# Design review: a minibinder for a cytochrome c-552/4 domain protein

The target is a cytochrome c-552/4 domain-containing protein from Candidatus Lindowbacteria bacterium RIFCSPLOWO2_12_FULL_62_27. Its site spans two stretches, roughly residues 35–49 and 127–136, where Met42, Cys43 and Met132 offer nonpolar surface among several lysines.

Target sequence: MKRFLFVSLVMVGFMGSLKANAEETAPANVEHGFVGADKCGMCHKSDAKGAQYKIWKESGHARAYETLGTDTAKEIAKKAGLEGDPQKSDECLVCHVTAFKADTSLLGEKFRMEDGVQCEHCHGAGADYAKMSVMKDSQAAVANGLVHPTAAVCAGCHNEKAPTWDTAVGFEAQAAWKKIAHYQPGHEGELPAAPGAAPEYKPESAPEPETK

Starting 73-residue binder: MEILTMEELLKKYKDMGIDKLMEYDAMEVLEMVLEEMPEEEREAFKDEFENEINIATITYEEYVNALLEKLNR

All structures and binding effects here came from computation rather than experiment. Each variant was compared with its parent, the best design up to that point.

## 1. Glu23Ile and Asp25Met

The pair ranked far worse and was dropped. Binder Glu23 had only grazed the target, but loop residue Asp25 had packed against target Cys43 and Ser46 and hydrogen-bonded to the Lys45–Ser46 backbone and the Ser46 side chain. No reliable pose emerged. Methionine cannot reproduce that network, a likely cause, though the mutations were not separated.

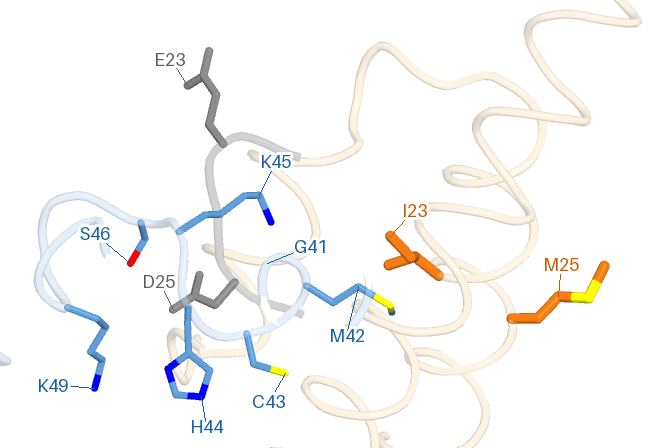
Asp25Met and Glu23Ile near target Cys43, Lys45 and Ser46, with old side chains gray, new ones orange and target residues blue. Here and below, any dashes link polar atoms that lie close in one sampled model; the discussion ignores those that don't recur across predictions.

## 2. Thr57Ser

Thr57Ser left predicted binding about the same and was not kept. Both side chains only brushed target Lys39 from a binder loop, so threonine's methyl group apparently contributed little.

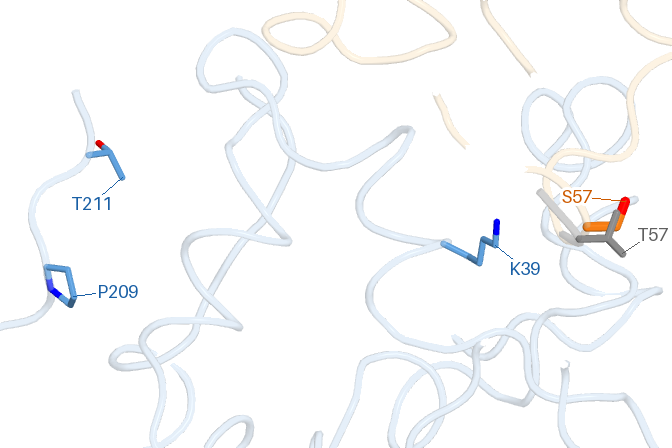
Thr57Ser with target Lys39.

## 3. Ala26Trp

Ala26Trp was predicted to weaken binding greatly. Alanine, in binder helix 3, had rested against target Met42 and shared a backbone hydrogen bond with it. The variant could not be placed with confidence, perhaps because so close an approach left no room for an indole ring.

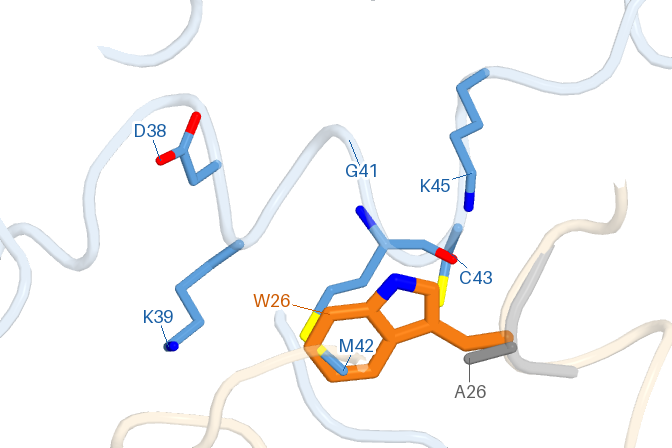
Ala26Trp beside target Gly41, Met42 and Cys43.

## 4. Asp25Trp

This variant ranked far worse. Tryptophan replaced the carboxylate that had accepted hydrogen bonds from the target's Lys45–Ser46 loop, and no dependable binding mode was found. Together with the earlier methionine, this suggested that nonpolar bulk was a poor substitute for those bonds.

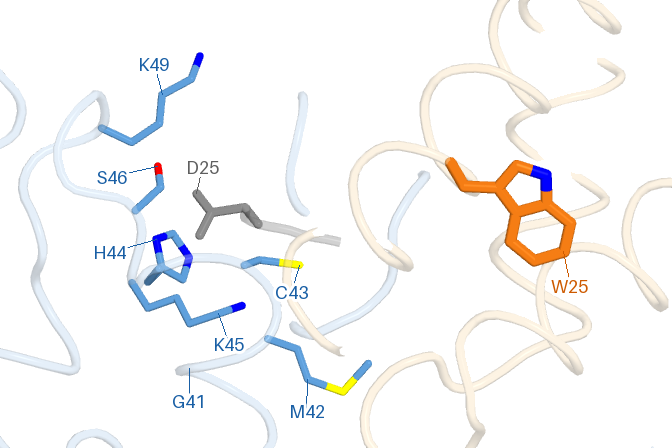
Asp25Trp near target Cys43, Lys45 and Ser46.

## 5. Tyr60Ser

With Tyr60Ser, predicted binding weakened sharply. The tyrosine in binder helix 5 had lain against target Met42, and with serine the pose became uncertain. Aromatic rings pair well with methionine, and serine was probably too short and polar to cover it.

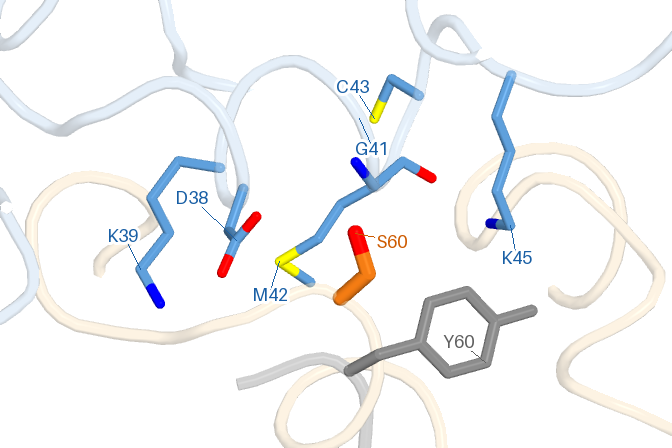
Tyr60Ser near target Met42 and Lys45.

## 6. Glu23Arg and Leu30Gly

These mutations together ranked worse. Binder Glu23 had been only marginally in contact with target Lys45 and Ser46, as had Leu30 with Met132, so contacts explained little about the unreliable pose that resulted. Arginine might have been repelled by the lysines, or glycine might have destabilized helix 3.

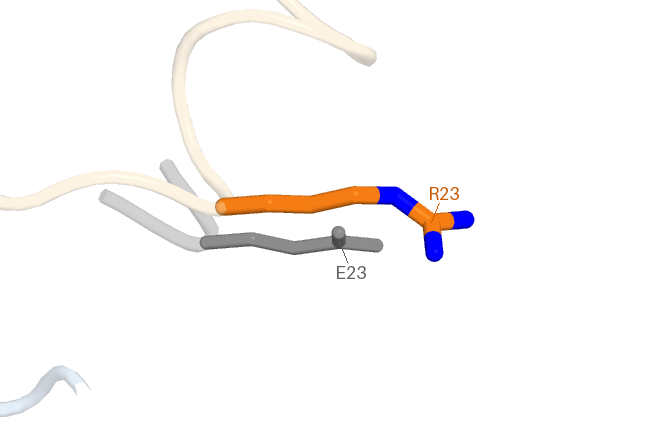
Glu23Arg, with no target residue close enough to be drawn.

## 7. Ala56Trp

Ala56Trp ranked far below the parent. This binder loop alanine had lightly touched target Val35, Lys39, Ala127 and Ala130, where the two stretches of the site meet. Tryptophan yielded no trustworthy pose, plausibly because it crowded that junction.

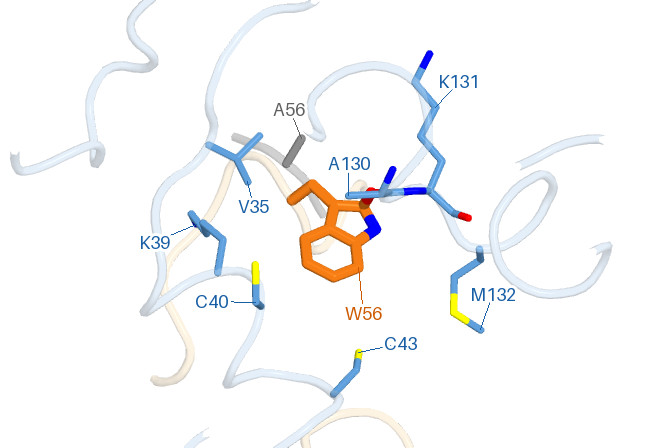
Ala56Trp among target Val35, Lys39 and Ala130.

## 8. Ala56Asp

Ala56Asp was predicted to weaken binding, and the original design remained the parent. Again the binder's placement was uncertain. Despite nearby target Lys39, a carboxylate may have been costly to bury beside Val35, Ala127 and Ala130. Both substitutions pointed to a spot suited to something small and nonpolar.

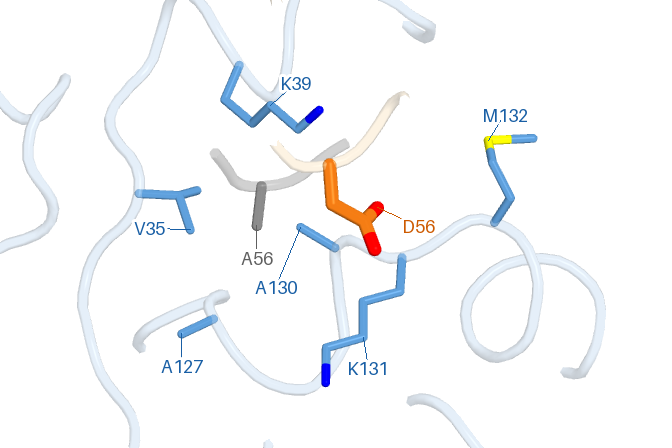
Ala56Asp among target Val35, Lys39, Ala127 and Ala130.

## 9. Met27Asp

Met27Asp was predicted to strengthen binding and became the parent. The methionine in binder helix 3 had packed against target Cys43 and Lys136. Aspartate kept the Cys43 contact and formed a salt bridge with Lys49, as did neighboring binder Asp25. The gain likely came from better charge matching along this lysine-rich edge.

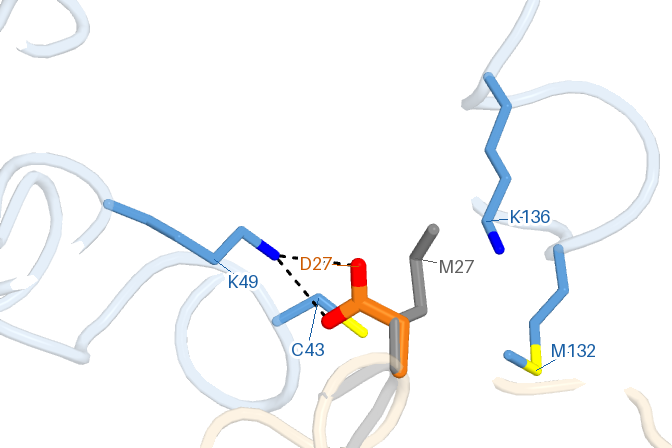
Met27Asp with target Cys43, Lys49, Met132 and Lys136.

## 10. Tyr60Trp

Tyr60Trp ranked better and was carried forward. In the current parent, the tyrosine only skimmed target Met42 and Lys45, whereas tryptophan packed against Met42. Binder Ile55 also gained contact with Cys43, while Ala56 met Ala127 and made a backbone hydrogen bond with Ala130. The larger ring seemed to cover the methionine better and help seat the adjoining loop.

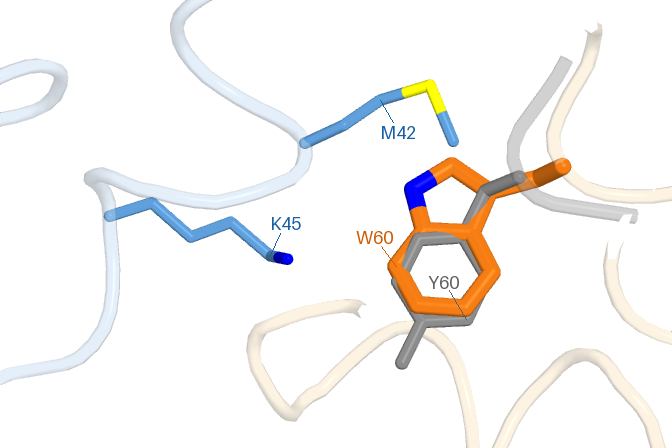
Tyr60Trp with target Met42 and Lys45.

## 11. Asn54Asp and Ile58Lys

This combination ranked worse and was set aside. Both loop positions kept their contacts: 54 against target Lys131, and 58 through a backbone hydrogen bond to Lys39. However, binder Ile55 lost its packing on Cys43 and Met132, and Ala56 on Ala127. The loop may have shifted, but neither mutation could be singled out.

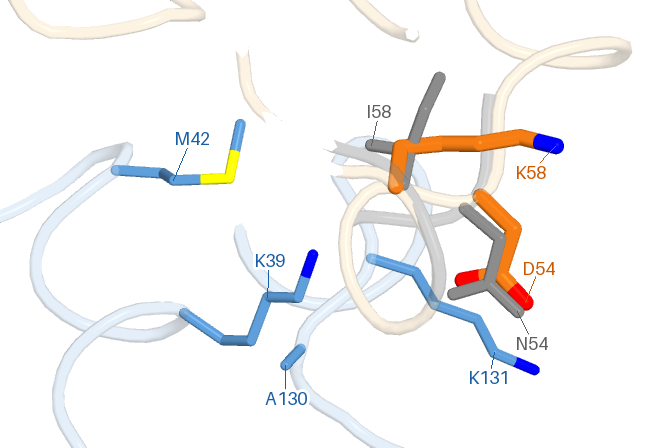
Ile58Lys and Asn54Asp near target Lys39 and Lys131.

## 12. Asn51Trp and Ile55Phe

The pair was predicted to strengthen binding, giving a new parent. In binder helix 4, Asn51 had made no consistent target contact, and tryptophan only grazed Ser133. Phe55 retained isoleucine's packing on target Met42, Cys43 and Met132, and added both packing and a backbone hydrogen bond with Ala130.

Binder Leu30 and Phe49 now met Met132, and Ile53 formed a backbone hydrogen bond with it. In exchange, Ala26 lost its packing on Met42, Tyr63 its contact with Met132, and Ala56 its bond to Ala130. A ring spanning the two methionines was a plausible source of the gain, but neither mutation was tested alone.

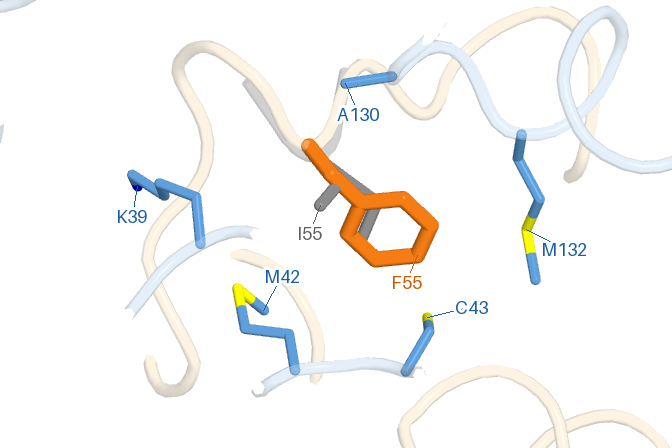
Ile55Phe among target Met42, Cys43, Ala130 and Met132.

## 13. Asn54Asp and Trp60Glu

The double mutant ranked far worse. In the parent, Asn54 lay against target Lys131 and Trp60 against Met42, but the variant had no convincing pose. Losing the ring over Met42 echoed Tyr60Ser, although Asp54, also present in an earlier lower-ranked pair, may have contributed.

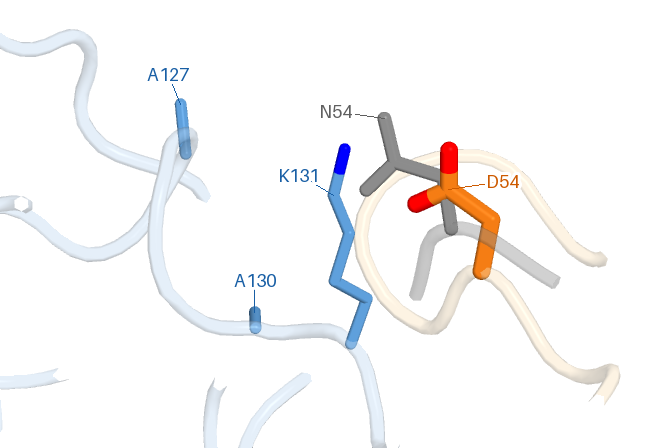
Asn54Asp with target Ala127, Ala130 and Lys131.

## 14. Ala26Ile and Glu50Tyr

A large weakening of binding was predicted for this pair. Ile26 kept the backbone hydrogen bond to target Met42 and added packing there. In helix 4, Tyr50 retained glutamate's contact with Met132 but gave up its packing and salt bridge with Lys136. Among other shifts, binder Asp27 moved from Cys43 to Met132, and Leu30 lost Met132. Either the missing charge pair or crowding at position 26 could have been responsible.

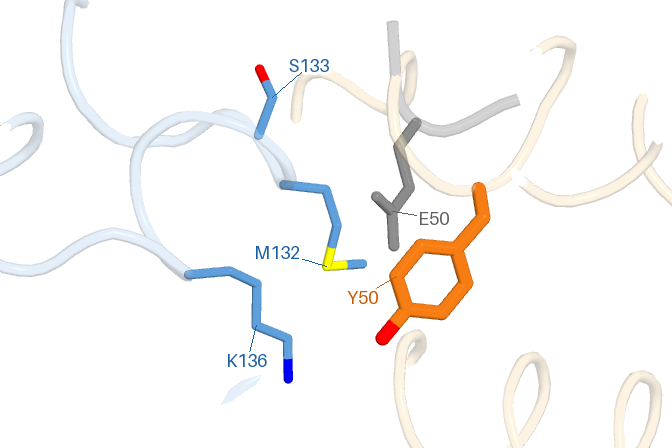
Glu50Tyr, one of the paired mutations, with target Met132, Ser133 and Lys136.

## 15. Glu50Tyr

Alone, Glu50Tyr ranked about level with the parent and was not adopted. The salt bridge to target Lys136 again disappeared, but binder Asp27 formed one instead, and Lys46 no longer sat near that like charge. Asp27 and Trp51 replaced Phe49 and Ile53 against Met132. These exchanges apparently balanced, implicating Ile26, alone or in combination, in the preceding loss.

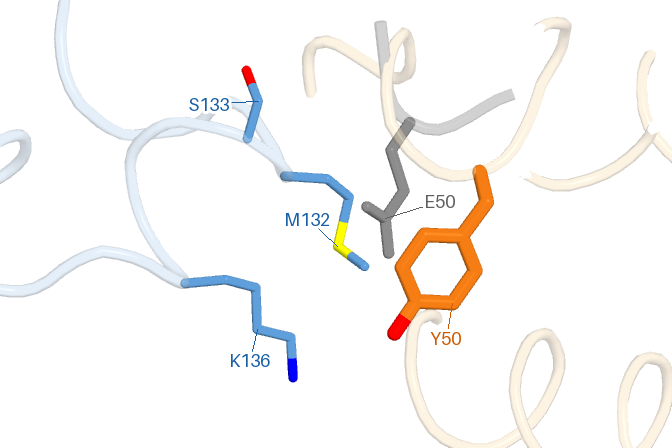
Glu50Tyr with target Met132, Ser133 and Lys136.

## 16. Asn54Leu

Asn54Leu ranked far worse. Leucine still packed against target Lys131, but adjacent binder Ile53 lost both its backbone hydrogen bond and packing with Met132, and Phe49 lost that methionine too. New contacts from binder residues 25–27 did not compensate. Asparagine may have supported a loop shape that leucine could not.

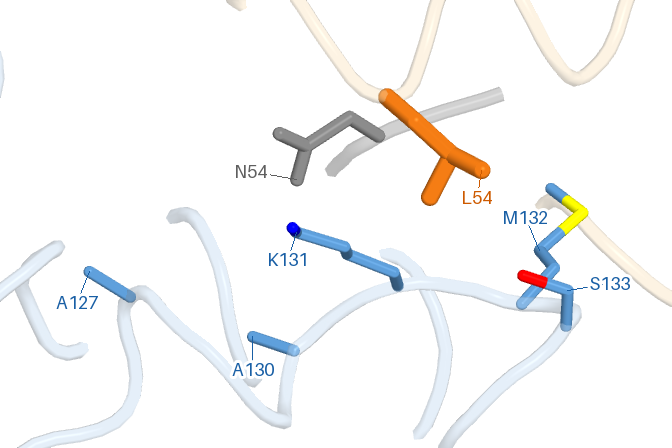
Asn54Leu near target Ala130, Lys131 and Met132.

## What the target wants from a binder

The best design was variant 12, carrying Met27Asp, Asn51Trp, Ile55Phe and Tyr60Trp. It ranked far better than the start, with a confidently predicted interface.

Final sequence: MEILTMEELLKKYKDMGIDKLMEYDADEVLEMVLEEMPEEEREAFKDEFEWEINFATITWEEYVNALLEKLNR

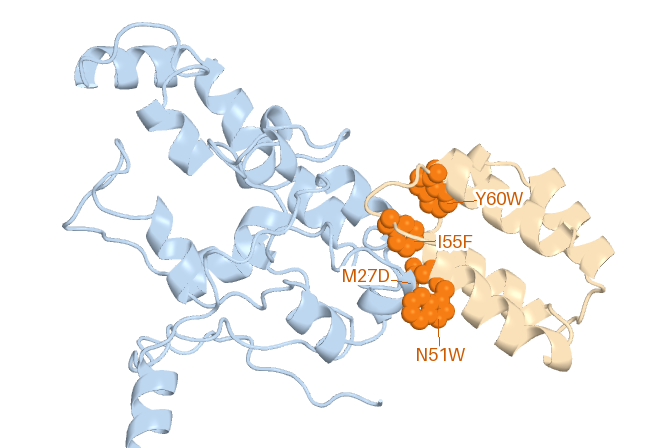
The final complex, with the target pale blue, the binder pale orange and side chains that differ from the start as orange spheres.

The predictions favored nonpolar cover for the target's methionines: a large aromatic at binder position 60 over Met42, and Phe55, adopted alongside Trp51, reaching across Met42, Cys43 and Met132. Binder Leu30, Phe49 and Ile53 further enclosed Met132.

At the polar edge, they favored aspartate at binder position 25 for the target's Lys45–Ser46 loop and at 27 for Lys49. Glu50 paired with Lys136, though tyrosine was tolerated there.

Backbone hydrogen bonds to target Lys39, Met42, Lys45, Ala130 and Met132 held the chains close, and the predictions favored keeping alanine at binder positions 26 and 56 and asparagine at 54. They disfavored bulk at 26 or 56, aspartate at 56, nonpolar replacements at 25 or 54, and loss of the ring at 60.